The target is a PP2C family protein-serine/threonine phosphatase from Segatella, possibly a single domain of the full protein. The site spans helical surface, adjoining strands and nearby loops, and the binder is a nanobody (VHH). Nothing here has been tested at the bench: all structures and all changes in binding are a model's predictions.

Target sequence: MIDIKYCSQKGLCDTNQDFILCKQLQDGSCIAILADGMGGLQYGEIAAATVAQSIYKILAEHNSVDIRELLAKAFEQADIAVADKCKELCCKMGAAVTVLYIKDDTAYYAWQGNVRLYYKKEKGIHQLTEDHQKEGDNCTFLTRCVNGRGFRNPISIQETKISDMDLLFLCTDG

Starting nanobody: DVQLQASGGGSVQAGGSLRLSCVASQNLSLFVLGGWYRQVPGSQRERVALIYDDDTDYAGSVEGRFTISRDNAKNSIYLQMNNLKPEDSAVYYCRAAGRGDYWGQGTQVTVSS

This is the structural model for those sequences.
Amino acid sequence: MIDIKYCSQKGLCDTNQDFILCKQLQDGSCIAILADGMGGLQYGEIAAATVAQSIYKILAEHNSVDIRELLAKAFEQADIAVADKCKELCCKMGAAVTVLYIKDDTAYYAWQGNVRLYYKKEKGIHQLTEDHQKEGDNCTFLTRCVNGRGFRNPISIQETKISDMDLLFLCTDG
Amino acid sequence: DVQLQASGGGSVQAGGSLRLSCVASQNLSLFVLGGWYRQVPGSQRERVALIYDDDTDYAGSVEGRFTISRDNAKNSIYLQMNNLKPEDSAVYYCRAAGRGDYWGQGTQVTVSS
């Protein structure tokens, strides 16, 4: 089984709003989720945890073989959970998130935002995800996230074979 | 308003144990996130342990040695600290967060070599 590593870049941002979840399921599949919260101090942390936990619960309790459909459902449930927290706390919050689901020799990955999934193969490092963001003059803006307000476009979901990869890792843009 | 009172700090030899307690003036089930943080003078406050619903998260430096728990009947959040090291010496602050963000006053932990 390939190693999964997590890193959080400590640029100009506080990485305390990250939430990392990594679990192995009964069938030997592995789930890794990295969420990067957005909002005020407590709201970013709450959003990241809410998104990661909601996704994991759907992935862990399923009996479906269609992992792509399961990932789409998991993101929909995470969005509902954030909407509920927003109503409960009377605030706006959200998170960028990337989910990695490994079954057999296939990695399924789904994301909203700029949490990146990379793989390493021999001497190269390659990004599997594509950032949902736009560049401004001196800043970067997310164009997609999980914030309880629905998804304008279908969730980004991809799969790839991992048998010739040395390492997979998730990374925030911190 | 919500008051958090932290206690259980003290001086202990390396390898020893302490249990920190944080008692809230309101029902802890009203808060989404509970936690323990620590700070040494001249450094930023660092996250030690979080509890969110039934899930927990720990800083790498304390994982396997510290355990966070919550007792809603006693309105309390606890941090069990085992196998203490001198680098664990700090003021420990508890936190409860939801619609508001509340912090305890801190309790000093001092670990001697």

Residues are numbered sequentially along each chain, without an antibody numbering scheme. The target's helices contribute Q42, Y43, E45, I46, A49, T50, A52, Q53, Y56, K85, E88 and L89 to the site. Its strands contribute Y6 and D18 through L21, and its loops S8, K10 and N16. Each mutant is made from the running best, initially the starting nanobody, and compared with it.

The first mutant, G98→F in the binder's CDR3, weakens the modelled interaction. The glycine only grazes target Q42, Y43, I46 and L89, and with phenylalanine the model cannot settle on a binding pose. A light touch need not mean spare room: the loop probably runs too close to the target to fit a ring. The mutation is dropped.

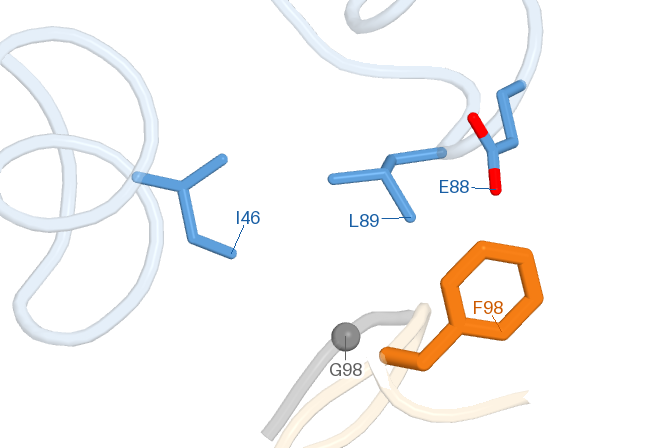
G98→F overlaid on the earlier design's pose near target I46, E88 and L89, with the old side chain in gray, the new one in orange and target residues in blue. Each close-up shows one of several predicted models, with close polar atoms joined by dashes; a bond that most other predictions lack is treated as absent in the text.

With R99→G, also in CDR3, the modelled interaction gets weaker. The arginine lies against target L89 and C90, and its backbone hydrogen-bonds to target Y43. The mutant has no reliable pose. Glycine keeps the backbone groups but removes the side chain, so the likely costs are lost packing and a floppier loop. R99 stays.

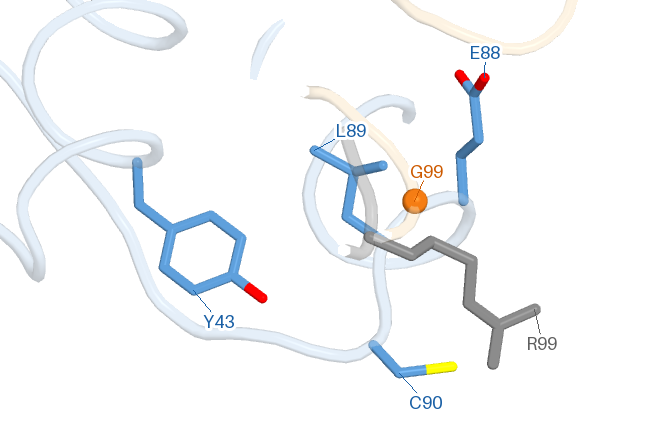
R99→G overlaid on the earlier design's pose, with target Y43, E88, L89 and C90.

In CDR2, Y52→D gives a weaker modelled interaction. The tyrosine covers target A49, T50 and Q53 and hydrogen-bonds to T50, whereas the aspartate mutant cannot be placed with confidence. Small helical residues such as alanine and threonine leave a shallow surface that suits a flat ring, and a short, charged side chain is probably a poor cover for it. The tyrosine is retained.

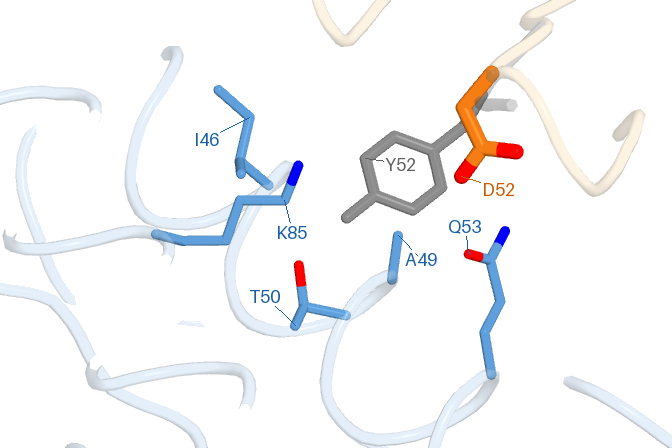
Y52→D overlaid on the earlier design's pose, with target I46, A49, T50, Q53 and K85.

R99→P in CDR3 weakens the modelled interaction. No dependable pose replaces the one in which arginine touches target Y43, L89 and C90. Proline stiffens the backbone and has no amide hydrogen to donate. Since flexible glycine and rigid proline both fare worse, the simplest inference is that the loss of the long side chain matters in each. The starting nanobody remains the running best.

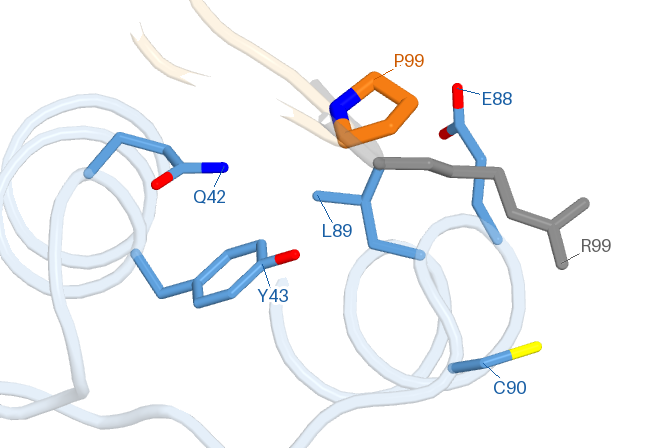
R99→P, shown with target Q42, Y43, E88, L89 and C90.

The modelled interaction gets stronger with D57→S in CDR2. The aspartate has no consistent contact with the target, while serine sits against target F19 and hydrogen-bonds to the backbone of target I20. Binder R47, in the framework, also gains a salt bridge to target D18. A small, neutral hydroxyl seems well suited to approaching the strand's backbone, and removing a negative charge near D18 may help too. This mutant becomes the running best.

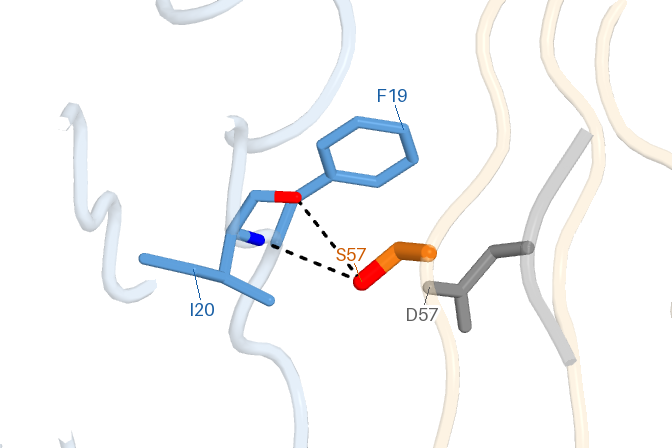
D57→S, shown with target F19 and I20.

V32→D, in CDR1, makes the modelled interaction much stronger. Valine rests on target I46, whereas aspartate forms a salt bridge with target K85. Elsewhere, binder S57 gains packing against target I20, and binder R99 loses its packing against target L89. The new charge also lies near target E88, which should repel it, but the pairing with lysine apparently outweighs both that and the lost hydrophobic contacts. The running best now carries D57→S and V32→D.

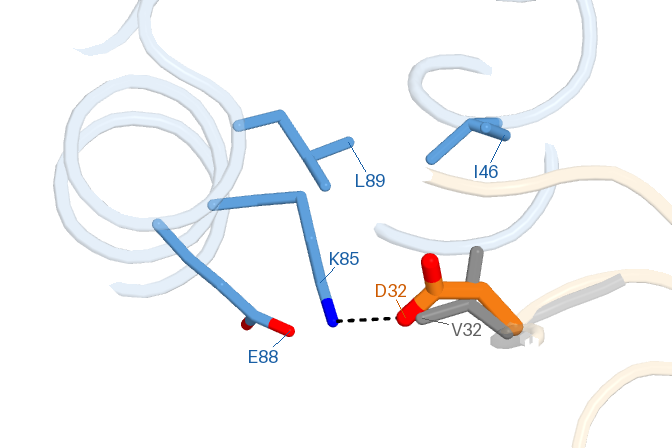
V32→D, shown with target I46, K85, E88 and L89.

Under R95→Y in CDR3, the modelled interaction becomes far weaker. The arginine forms a salt bridge with target E45, and the tyrosine mutant yields no trustworthy pose. Tyrosine can donate a hydrogen bond but cannot balance the glutamate's charge, and its rigid ring may fit badly where a flexible chain lay. The mutation is discarded.

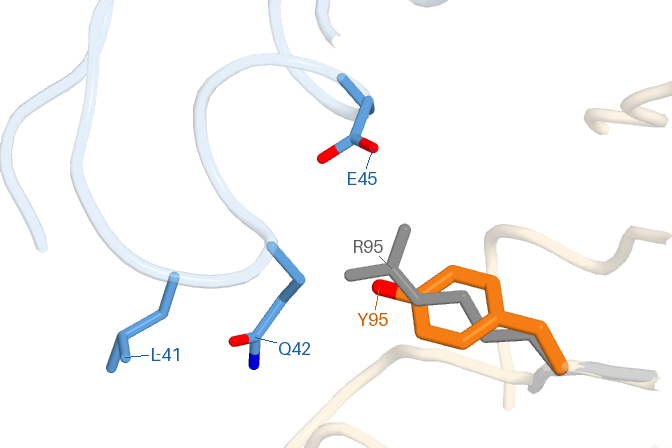
R95→Y overlaid on the earlier design's pose, with target L41, Q42 and E45.

Y52→P in CDR2 leaves the modelled interaction much weaker. In the running best, the tyrosine touches target F19 as well as A49, T50 and Q53, spanning strand and helix, and it still hydrogen-bonds to T50. With proline the model finds no convincing arrangement. Like aspartate, proline lacks both the broad ring and its hydroxyl, which is the likely shared problem, and it may also distort the backbone. Y52 stays.

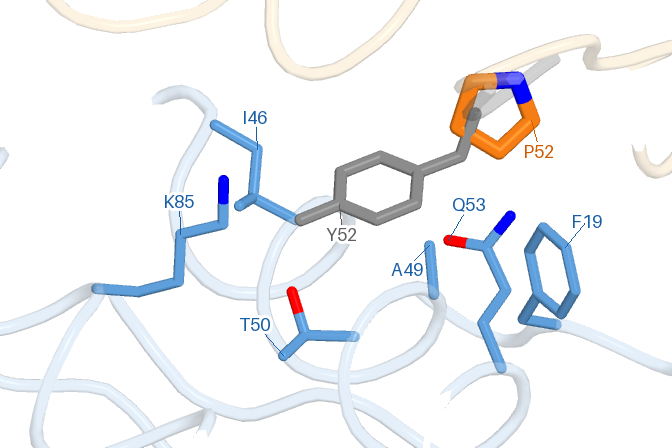
Y52→P, shown with target F19, I46, A49, T50, Q53 and K85.

The CDR3 mutation D101→Y sharply weakens the modelled interaction. Aspartate lies against target Q42, and tyrosine keeps that contact while reaching target L41. The backbone of binder G60 gains a hydrogen bond to target Y6, but binder L33 loses its packing on target I46. These distant changes suggest that the ring shifts how the nanobody sits, though the contacts alone do not explain so large a drop. D101 is kept.

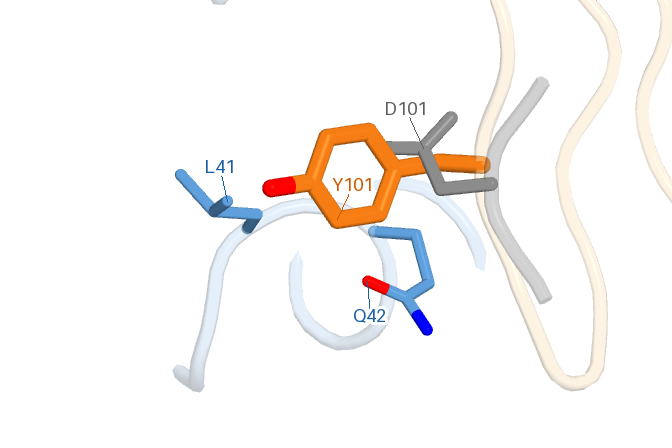
D101→Y, shown with target L41 and Q42.

With T56→V in CDR2, the modelled interaction is essentially unchanged. Threonine and valine both just brush target F19, I20 and L21. They have nearly the same shape, and exchanging a hydroxyl for a methyl probably matters little in so loose a contact. The running best keeps its threonine.

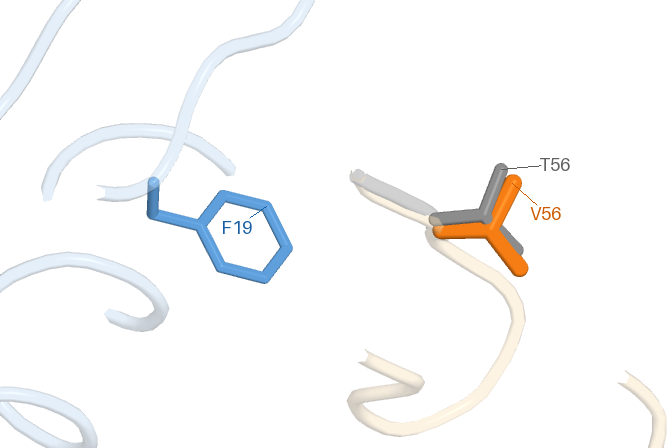
T56→V, shown with target F19.

D55→L, next door in CDR2, strengthens the modelled interaction. The aspartate touches target L21 and hydrogen-bonds to target Q53. Leucine gives up that bond and nestles among target F19, L21, A52, Q53 and Y56, while binder S57 loses its packing on target I20. This patch between strand and helix is largely hydrophobic, so covering it with a branched, nonpolar side chain is plausibly worth more than the hydrogen bond. D55→L joins D57→S and V32→D in the running best.

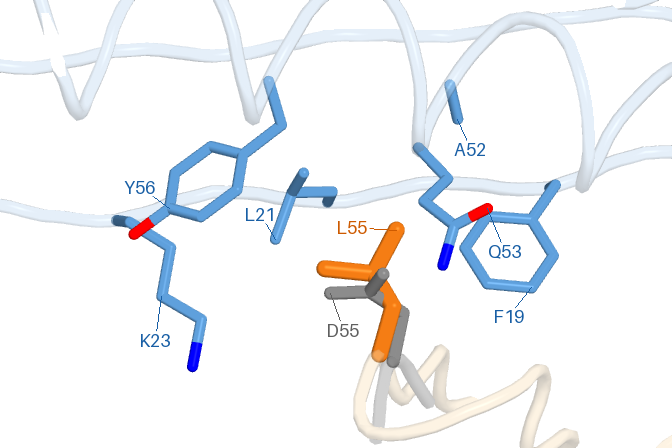
D55→L, shown with target F19, L21, K23, A52, Q53 and Y56.

For S57→R in CDR2, the modelled interaction is far weaker. Arginine forms a salt bridge with target D18 and lies against target F19 and I20, but the serine's hydrogen bond to the I20 backbone is gone. Binder R47 gains salt bridges to target D18 and E45, and binder D32 gains packing on target I46, while binder L55 loses touch with target Y56. The added charge pairs look attractive, yet the long side chain may disturb the close fit of CDR2 against the strand and hydrophobic patch. Serine stays.

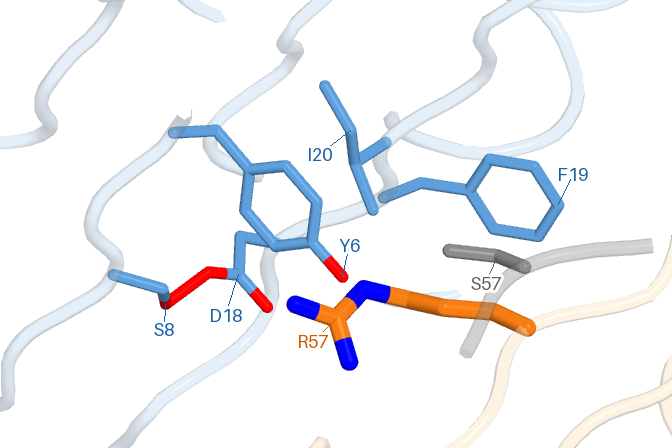
S57→R, shown with target Y6, S8, D18, F19 and I20.

D101→W in CDR3 makes the modelled interaction weaker. Like tyrosine, tryptophan adds target L41 to the aspartate's contact with target Q42, and binder Y37 gains a hydrogen bond to target E45. However, binder A97 no longer rests on Q42, and the backbones of binder G98 and R99 lose their hydrogen bonds to it. A bulky ring here seems to unsettle neighbouring contacts that are worth more than reaching L41. The mutation is not carried forward.

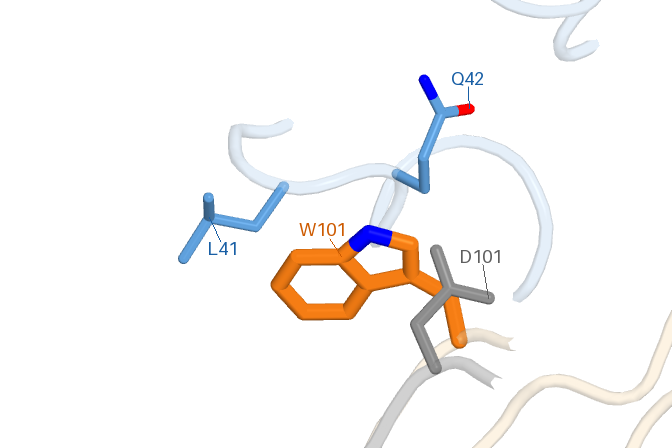
D101→W, shown with target L41 and Q42.

The modelled interaction gets much weaker with L33→R in CDR1. In the running best the leucine lies against target E45, so a positive charge might seem a natural partner, but the mutant has no well-defined pose. E45 already pairs with binder R95, and another arginine may crowd that pair or bury a charge where a compact, nonpolar group fits. Leucine is retained.

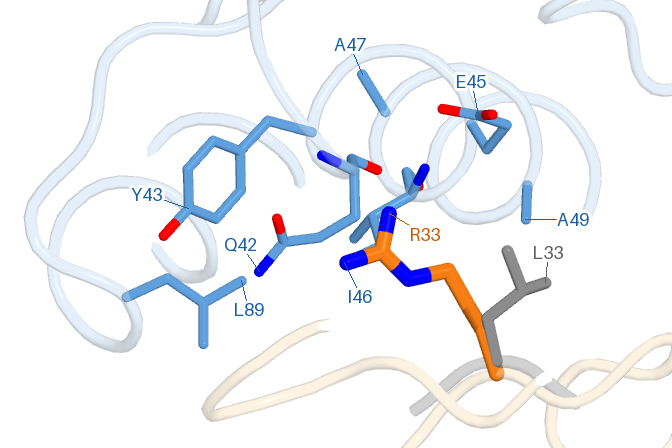
L33→R overlaid on the earlier design's pose, with target Q42, Y43, E45, I46, A47, A49 and L89.

G98→S in CDR3 leaves the modelled interaction about where it was. Glycine and serine make the same backbone hydrogen bond to target Q42. Set beside the earlier phenylalanine mutant, this suggests that the position need not be glycine as long as it stays small. The running best is unchanged.

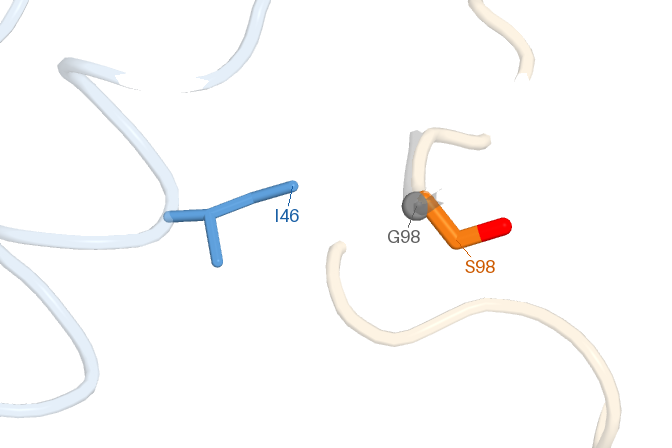
G98→S, shown with target I46.

L55→Y in CDR2 greatly weakens the modelled interaction. Tyrosine keeps the leucine's contacts with target L21, Q53 and Y56 but loses those with target F19 and A52. Binder D53 gains packing on target Q53, and binder S57 on target I20, evidently without making up the difference. The long, flat ring probably cannot settle into the recess that leucine fills, so shape appears to matter as much as hydrophobicity. L55 stays.

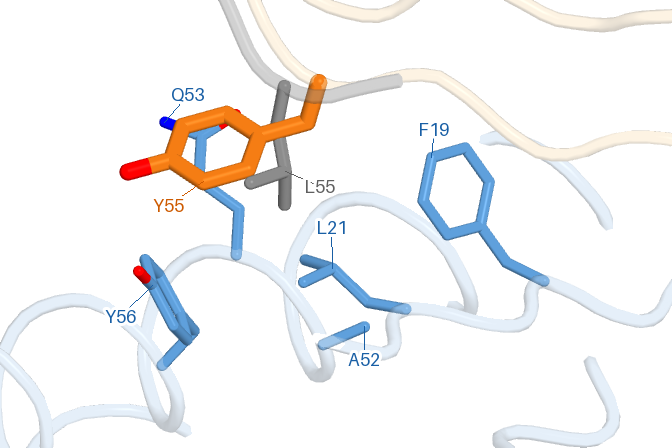
L55→Y, shown with target F19, L21, A52, Q53 and Y56.

D54→K in CDR2 has little effect on the modelled interaction. The aspartate only skims target Q53, and lysine makes no lasting contact. That a full charge reversal passes almost unnoticed suggests a side chain facing mostly into solvent. The aspartate is kept.

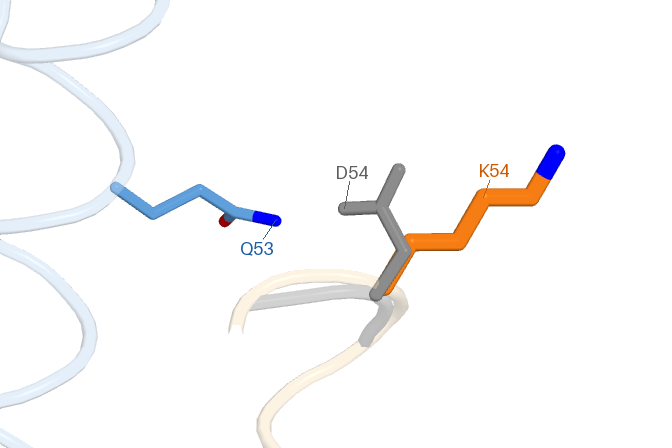
D54→K, shown with target Q53.

With R95→N in CDR3, the modelled interaction gets weaker. The arginine's salt bridge to target E45 disappears, and the shorter, neutral asparagine finds no regular partner on the target. Binder R47 gains a salt bridge to target D18, which does not appear to compensate. Asparagine and tyrosine differ greatly in size but both lack a charge, pointing to the pairing with E45 as the arginine's main contribution. R95 is retained.

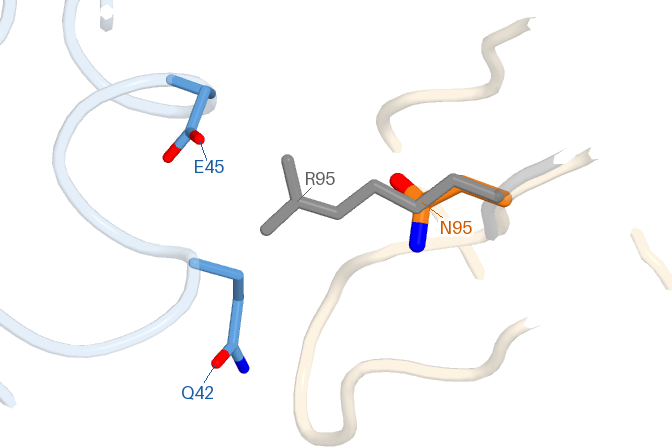
R95→N, shown with target Q42 and E45.

The best design overall is the running best after D55→L, carrying V32→D, D55→L and D57→S. Its modelled interaction is much stronger than the starting nanobody's, and its interface is predicted with confidence.

Final nanobody: DVQLQASGGGSVQAGGSLRLSCVASQNLSLFDLGGWYRQVPGSQRERVALIYDDLTSYAGSVEGRFTISRDNAKNSIYLQMNNLKPEDSAVYYCRAAGRGDYWGQGTQVTVSS

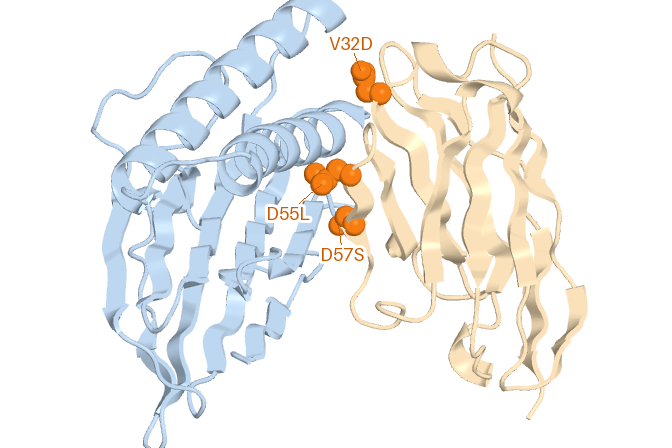
The whole final complex, with the target in pale blue, the binder in pale orange and the side chains that differ from the start as orange spheres.

Against this target, the predictions favor a CDR2 that fits closely across strand and helix. Binder position 52 is best served by tyrosine, which covers target F19, A49, T50 and Q53 and hydrogen-bonds to T50. Position 55 suits a branched hydrophobic residue, leucine, in the patch around target F19, L21, A52 and Y56. Position 57 suits a small hydroxyl that can reach the backbone of target I20.

On the helices, the predictions favor specific charge pairs: aspartate at binder 32 for target K85, and arginine at binder 95 for target E45, with nonpolar L33 alongside. In CDR3 they favor a small residue at 98, arginine at 99 and aspartate at 101, in a loop whose backbone hydrogen-bonds to target Q42 from positions 98 to 100. Framework residues Q44, R47 and E63 add hydrogen bonds to target K10, N16 and D18, and Y6 respectively, though no mutant tests their worth. Binder positions 54 and 56 tolerate the substitutions tried.

The predictions disfavor aromatic rings at binder 55, 98 and 101, arginine at 33 and 57, and the loss of Y52, R95 or R99. Extra contacts or salt bridges are no guarantee of a stronger modelled interaction when they come at the expense of the fit already in place.